The binder covers a largely helical surface of an acyl carrier protein from Flavobacteriaceae. A strip of hydrophobic side chains runs along one helix, with acidic residues toward the end of that helix and more in a neighbouring loop. The binder is a nanobody, which reaches this surface through its three variable loops, CDR1, CDR2 and CDR3.

Target sequence: MKKDFLKNFESILDEEPNFKLEMNSKFRDLDEWDSLTALSLIVMLDEKYNVKLSGDQIKVFETLEDIFNIL

Starting nanobody: QVQLQESGGGLVQAGGSLRLSCAASGRTFSIIAMGWFRQAPGKEREFVATVYGSLGIVVYADFVKGRFTLSRDNAKNMVYLQMNSLKPEDTAVYYCGALTNFKIVNRAERYAYWGQGTQVTVSS

Backbone model:
């Protein structure tokens, strides 16, 4: 579900996002986005969705919807 | 609901090695990552290394990369910190921690469970 995904994505962030998270949001625009945040995302997708997000995919994805579409 | 038990600390001369162990028990299914922090007198608890259980990815602090190796035995819910080429500045109490959320792994305040700590002393 899109609402659950947005909540789960927000849960990987340590601080409140610098903008409201929506499906068209670009995750690399988050102030908190870095290599550790990317690892948290990869682990969350594996644990909650049983999906393996590859490094190649994360490099070409831009939006939260791009991630959601592989779930 | 998770209990952590450290072992393997002690006194060693500079250049020596120690292997720390941490056993997790209880509701271990909730653990996302397990790892090590350390605390020297008068300092805050400092990130050393942690490993994600499901994917086996290890994150190391910059200062320990190359000297310490973290590994995990998922069947036994054990993590091991092999510490080589020890220096006097590695002297600290080493704490095993368990992270049960998807927060970043290098912040001690995000870890829900801690062991009692094991002293590592490196003499010059």

All structures and binding outcomes here are computed predictions, with no experiment behind them. Residues are numbered sequentially along each chain, without an antibody numbering scheme. Each mutant carries swaps in the nanobody and is built on the running best, initially the starting design.

## Mutant 1: positions 54, 57 and 59

Swapping serine 54 to glutamate, isoleucine 57 to tyrosine and valine 59 to tyrosine gives far worse predicted binding than the running best. In the starting CDR2, Ser54 hydrogen bonds to target Asp46 and Glu47, while Ile57 and Val59 rest against target Leu39 and Leu36, respectively. The mutant cannot be placed reliably on the target. Charge repulsion at the glutamate and crowding by the tyrosines are both plausible causes.

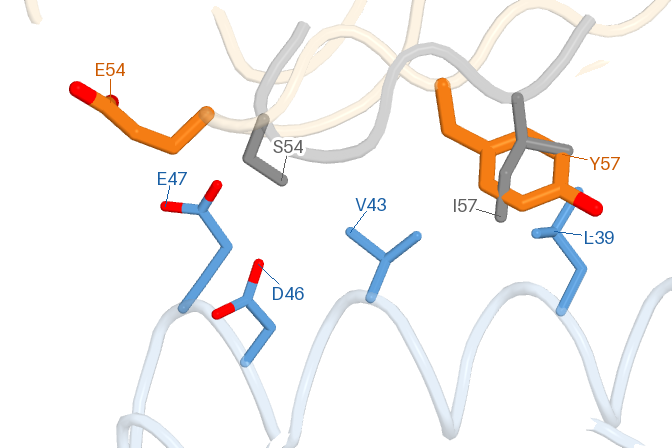
Serine 54 to glutamate and isoleucine 57 to tyrosine, with old side chains in gray, new ones in orange, and target Leu39, Val43, Asp46 and Glu47 in blue. In every panel, a dashed line is a polar contact in that particular model; the text counts only contacts that most of the models share.

## Mutant 2: positions 32, 102 and 103

With isoleucine 32 to valine, phenylalanine 102 to threonine and lysine 103 to phenylalanine, predicted affinity decreases sharply. Binder Phe102 originally lies among target Ile12, Val43, Met44, Glu47 and Lys48. Binder Lys103 hydrogen bonds to the backbone of target Ser11 and Leu13, and binder Ile32 touches target Glu47. No dependable complex emerges after the swaps. A small polar threonine probably cannot fill the space left by the ring, although its effect is not isolated.

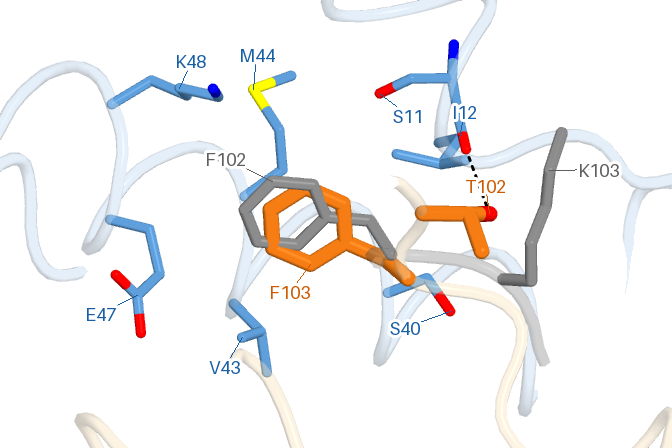
Phenylalanine 102 to threonine and lysine 103 to phenylalanine, near target Ser11, Ile12, Val43 and Met44.

## Mutant 3: positions 32 and 54

In comparison to the running best, the binder carrying isoleucine 32 to phenylalanine and serine 54 to leucine shows a large loss of predicted affinity. Both original residues meet target Glu47, and the mutant's binding position is uncertain. Leucine lacks the serine hydroxyl, and larger hydrophobic groups may fit poorly against this charged end of the helix.

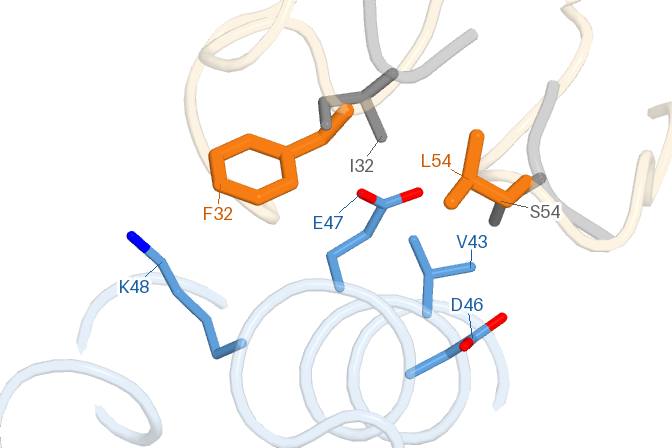
Isoleucine 32 to phenylalanine and serine 54 to leucine, beside target Val43, Asp46, Glu47 and Lys48.

## Mutant 4: positions 52 and 102

Benchmarked against the running best, the mutant with tyrosine 52 to methionine and phenylalanine 102 to leucine ranks lower for predicted binding. Binder Met52 keeps the tyrosine's contact with target Val43 and adds Leu39. Binder Leu102 still meets target Val43 and Met44, but loses Ile12, Glu47, Lys48 and the backbone hydrogen bond to Ser40. Leucine's shorter reach is a likely cause, though either swap could contribute.

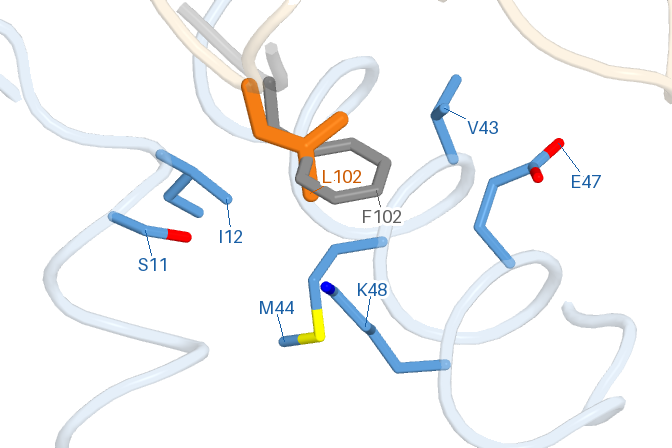
Phenylalanine 102 to leucine, among target Ile12, Val43, Met44, Glu47 and Lys48.

## Mutant 5: position 104

Swapping isoleucine 104 to threonine gives better predicted binding than the running best. Isoleucine contacts only target Leu36. Threonine keeps that contact, settles against target Asp14 and hydrogen bonds to it through both side chain and backbone. Its methyl and hydroxyl groups seem well matched to this boundary between hydrophobic helix and acidic loop. Nearby, binder Lys103 gains packing against target Leu13 and Asp14, and binder Arg110 gains a salt bridge to target Glu15. Thr104 is carried forward.

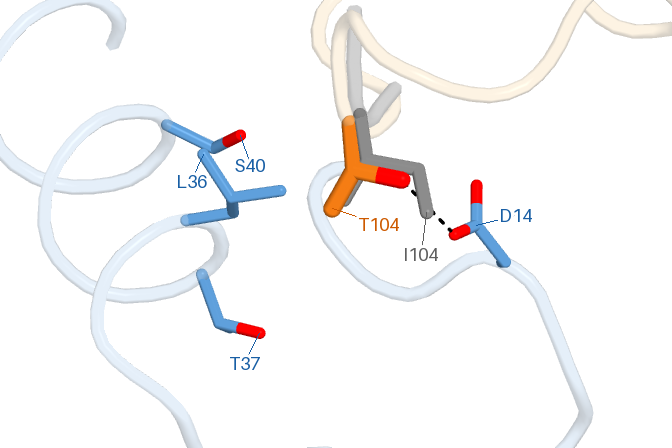
Isoleucine 104 to threonine, with target Asp14, Leu36, Thr37 and Ser40.

## Mutant 6: positions 52, 55 and 57

With tyrosine 52 to aspartate, leucine 55 to phenylalanine and isoleucine 57 to arginine, modelled affinity falls steeply. The original residues together cover target Leu39, Val43 and Asp46, whereas the mutant finds no convincing placement. Burying charged groups against the hydrophobic strip would cost them their contact with water, which may explain the result.

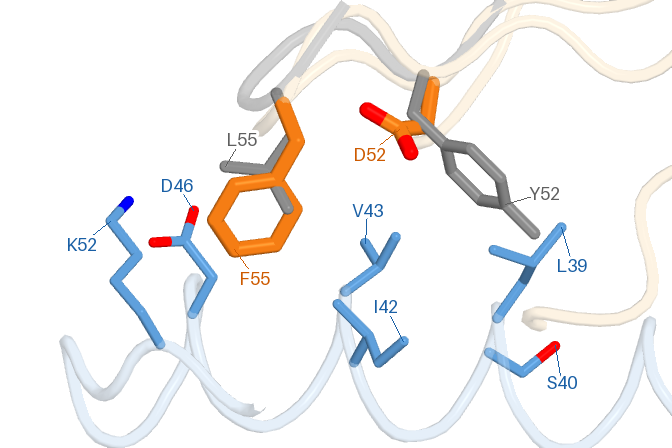
Tyrosine 52 to aspartate and leucine 55 to phenylalanine, overlaid on the earlier design's pose near target Leu39, Val43 and Asp46.

## Mutant 7: position 59

Compared with the running best, the binder carrying valine 59 to leucine shows a loss of predicted affinity. Either side chain touches target Leu36, but with leucine, binder Asn106 loses its own contact there and binder Thr104 no longer packs against target Asp14. The longer side chain may nudge CDR3 out of position.

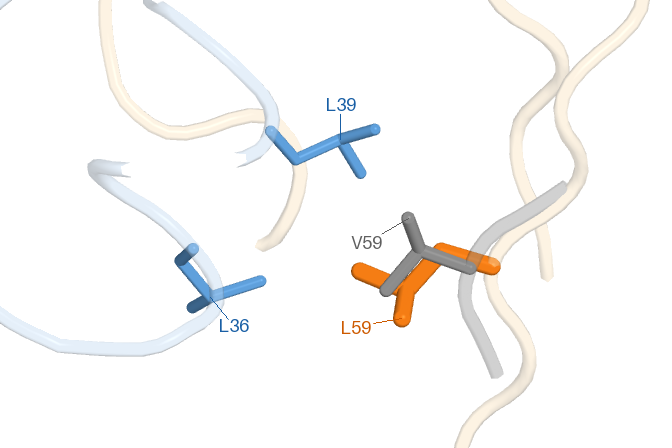
Valine 59 to leucine, beside target Leu36 and Leu39.

## Mutant 8: positions 103, 107 and 110

Against the running best, the mutant with lysine 103 to glutamate, arginine 107 to asparagine and arginine 110 to tyrosine ranks far lower for computed binding. All three original residues meet target Asp14, the arginines through salt bridges, and binder Arg110 also pairs with target Glu15. No reliable bound arrangement remains. Removing this positive cluster and adding a negative charge probably leaves CDR3 repelled by the acidic loop.

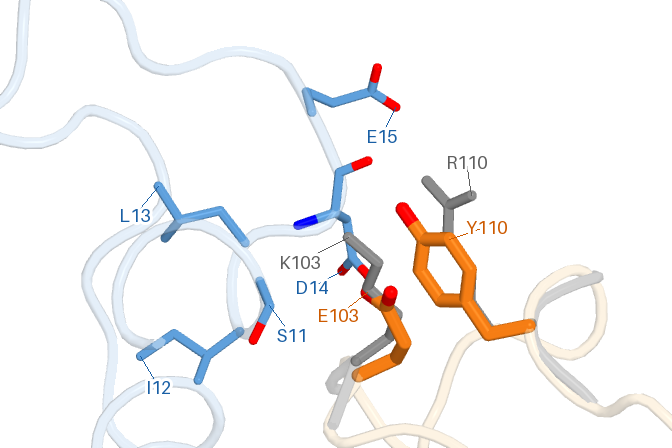
Lysine 103 to glutamate and arginine 110 to tyrosine, overlaid on the earlier design's pose near target Leu13, Asp14 and Glu15.

## Mutant 9: positions 103 and 108

Swapping lysine 103 to arginine and alanine 108 to leucine gives worse predicted binding than the running best. Arginine keeps the charge and the hydrogen bond to the backbone of target Leu13, but loses the bond to Ser11. Binder Thr104 also loses its packing against target Asp14. Binder position 108 makes no lasting contact in either form, which points tentatively to the arginine.

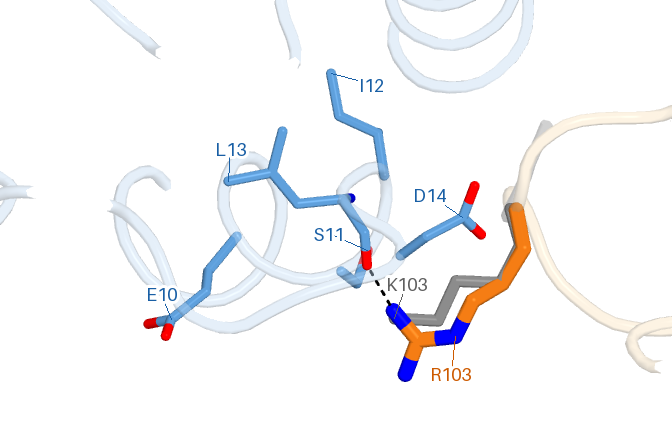
Lysine 103 to arginine, beside target Ser11, Leu13 and Asp14.

## Mutant 10: positions 52, 54 and 57

With tyrosine 52 to lysine, serine 54 to proline and isoleucine 57 to valine, expected affinity decreases greatly. The modelled complex is too uncertain to assign new contacts. Lysine brings charge to where tyrosine met target Val43, proline removes the hydroxyl facing target Asp46 and Glu47 and constrains the loop, and valine offers less reach toward target Leu39. Any of these could matter.

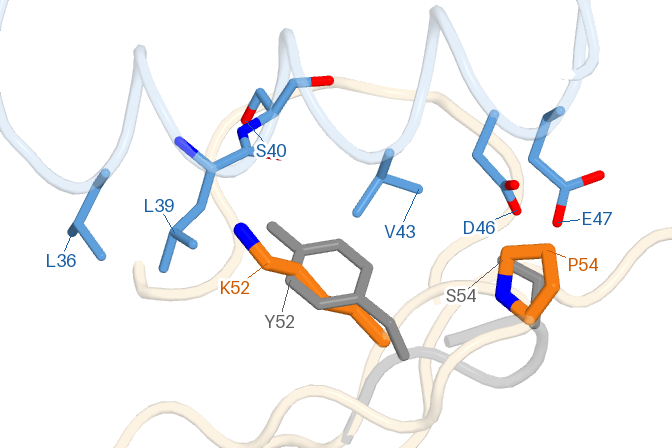
Tyrosine 52 to lysine and serine 54 to proline, overlaid on the earlier design's pose near target Leu39, Val43, Asp46 and Glu47.

## Mutant 11: position 103

In comparison to the running best, the binder carrying only lysine 103 to arginine shows a loss of modelled affinity. As in mutant 9, the hydrogen bond to target Ser11 disappears, as does the packing of binder Thr104 against target Asp14. Binder Tyr52 gains contacts with target Leu39 and Ser40, but binder Leu55 and Val59 leave target Val43 and Leu36. Since charge is conserved, arginine's broader tip may be the difficulty in this setting.

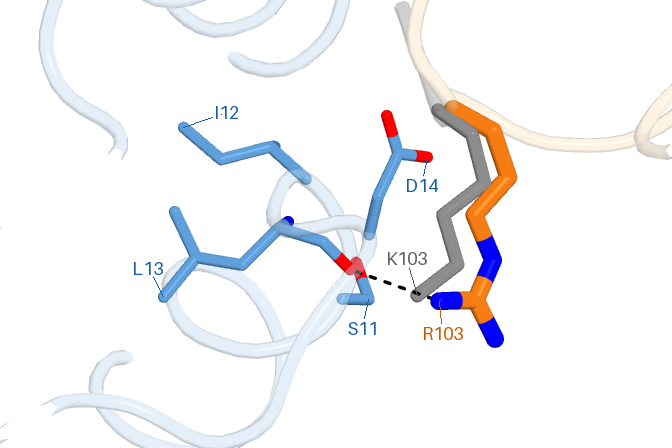
Lysine 103 to arginine, with target Ser11, Ile12, Leu13 and Asp14.

## Mutant 12: position 105

Benchmarked against the running best, the valine 105 to lysine mutant ranks lower for predicted binding. Valine only grazes target Leu36. Lysine lies against it, forms a salt bridge with target Asp34, and hydrogen bonds to target Thr37 and the backbone of Glu32. Meanwhile, binder Tyr52 and Leu55 lose target Val43, and binder Ser54 loses its bond to target Glu47. New polar contacts at the edge apparently fail to repay the disturbance along the helix.

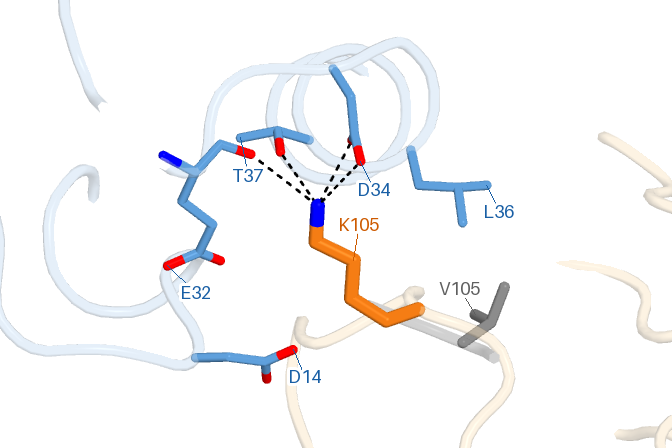
Valine 105 to lysine, near target Glu32, Asp34, Leu36 and Thr37.

## Mutant 13: positions 29, 108 and 110

Swapping phenylalanine 29 to aspartate, alanine 108 to leucine and arginine 110 to asparagine gives better predicted binding than the running best. Binder positions 29 and 108 have no persistent target contact before or after. Binder Asn110 hydrogen bonds to target Asp14, giving up the arginine's salt bridges to Asp14 and Glu15.

Elsewhere, binder Tyr52 gains target Leu39 and Ser40, while binder Leu55, Val59 and Lys103 lose target Val43, Leu36 and Ser11, respectively. These contacts do not readily explain the improvement, and no single swap can be credited. All three are carried forward.

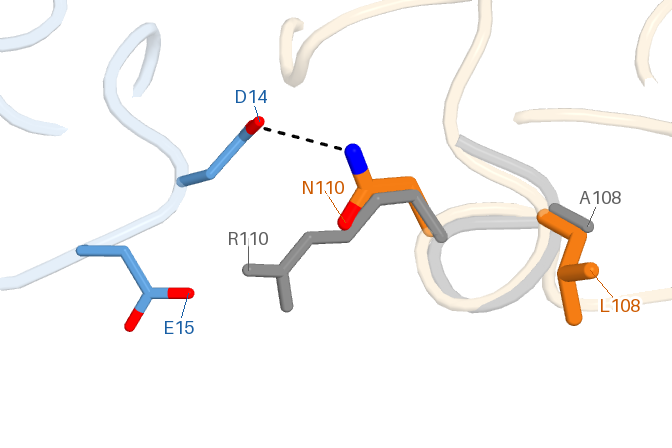
Arginine 110 to asparagine and alanine 108 to leucine, with target Asp14 and Glu15.

## Mutant 14: positions 54 and 55

With serine 54 to glycine and leucine 55 to isoleucine, predicted affinity increases. Glycine gives up the hydrogen bonds to target Asp46 and Glu47 and merely brushes the latter. Isoleucine sits on hydrophobic target Val43, whereas leucine lay against charged target Asp46 and Lys52. Binder Ile32, Val59 and Thr104 regain packing against target Glu47, Leu36 and Asp14, respectively, although binder Tyr52 loses target Ser40. Together the swaps may let CDR2 seat better on the helix, and both are carried forward.

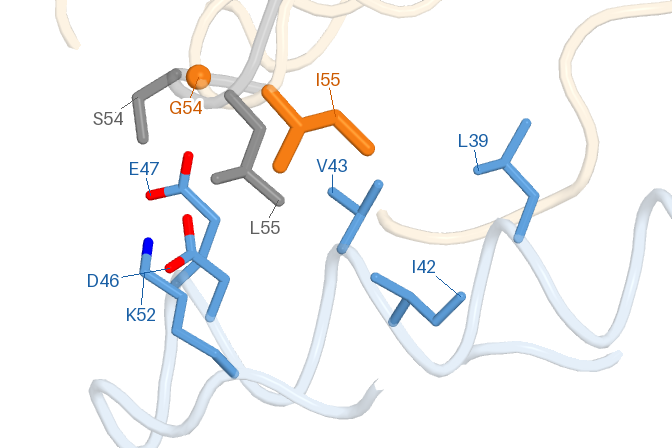
Serine 54 to glycine and leucine 55 to isoleucine, near target Val43, Asp46, Glu47 and Lys52.

## Mutant 15: positions 99 and 103

Compared with the running best, the binder carrying leucine 99 to lysine and lysine 103 to arginine shows essentially no change in predicted affinity. Binder position 99 makes no sustained contact either way. Binder Lys103 by now touches only target Asp14, and arginine keeps this while adding a hydrogen bond to the backbone of target Leu13. Arginine may cost less here because there is no bond to target Ser11 left to lose. Neither swap is kept.

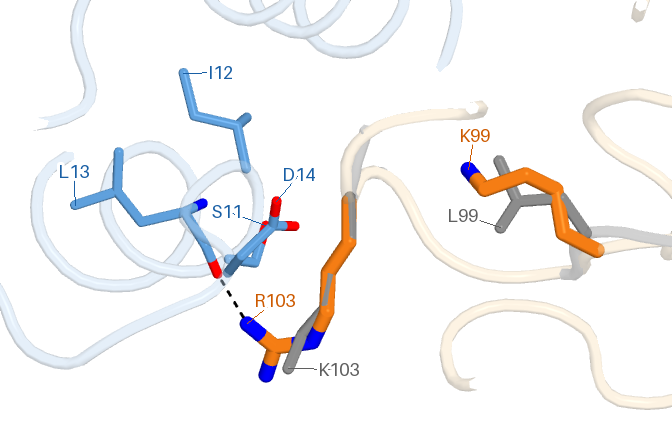
Leucine 99 to lysine and lysine 103 to arginine, with target Ser11, Leu13 and Asp14.

## Mutant 16: positions 55, 103 and 105

Against the running best, the mutant with isoleucine 55 to leucine, lysine 103 to arginine and valine 105 to alanine ranks lower for computed binding. Binder Leu55 keeps target Val43 and adds Asp46, binder Arg103 keeps target Asp14, and binder position 105 has no stable contact before or after. These small differences do not account for the decline.

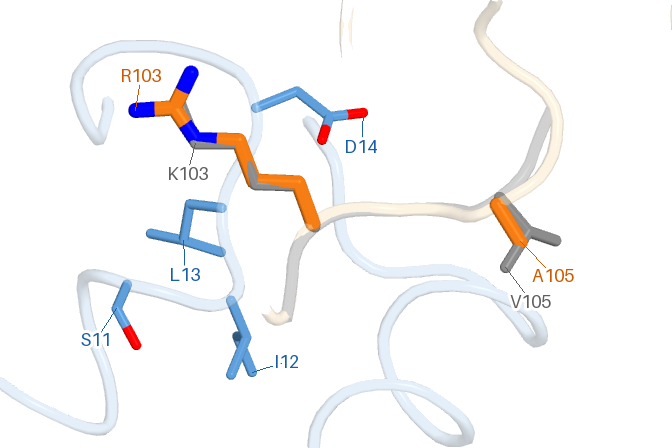
Lysine 103 to arginine and valine 105 to alanine, with target Ser11, Ile12, Leu13 and Asp14.

## The resulting design and the target's preferences

The overall best is mutant 14, whose predicted binding is far better than that of the starting design and whose interface is modelled with confidence. It carries phenylalanine 29 to aspartate, serine 54 to glycine, leucine 55 to isoleucine, isoleucine 104 to threonine, alanine 108 to leucine and arginine 110 to asparagine.

Final nanobody: QVQLQESGGGLVQAGGSLRLSCAASGRTDSIIAMGWFRQAPGKEREFVATVYGGIGIVVYADFVKGRFTLSRDNAKNMVYLQMNSLKPEDTAVYYCGALTNFKTVNRLENYAYWGQGTQVTVSS

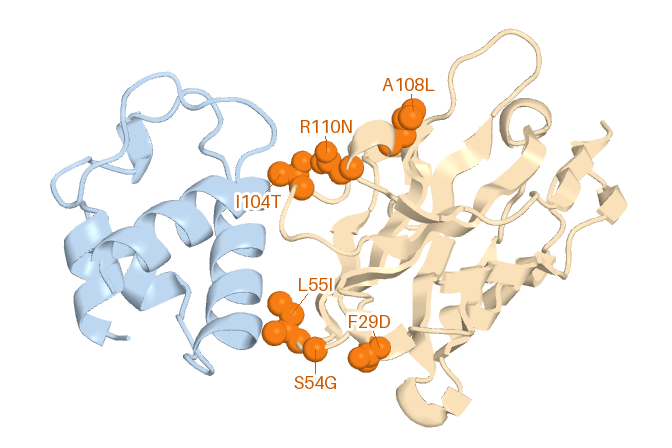
The whole final complex, with the target in pale blue, the binder in pale orange and side chains that differ from the start as orange spheres.

Along the helix, the predictions favor closely fitted hydrophobic cover. The aromatic ring of binder Phe102 spans target Ile12, Val43 and Met44, while binder Tyr52, Ile55, Ile57 and Val59 cover target Leu36, Leu39 and Val43. Near target Glu47, they favor keeping binder Ile32 and a small residue at position 54, where glycine paired with Ile55 does well without the serine's hydrogen bonds.

At the acidic loop, they favor hydrogen bond donors and some positive charge around target Asp14 and Glu15, supplied by binder Lys103, Thr104, Arg107 and Asn110. Thr104 is the only improvement traced to a single swap, and a salt bridge from position 110 appears dispensable.

The predictions disfavor combinations that put charge on the hydrophobic strip, shrink binder Phe102, enlarge position 54 or strip the positive charge from CDR3. They also caution against seemingly mild enlargements, such as leucine at binder position 59 or arginine at 103, and against gaining contacts at the edge while loosening those on the helix.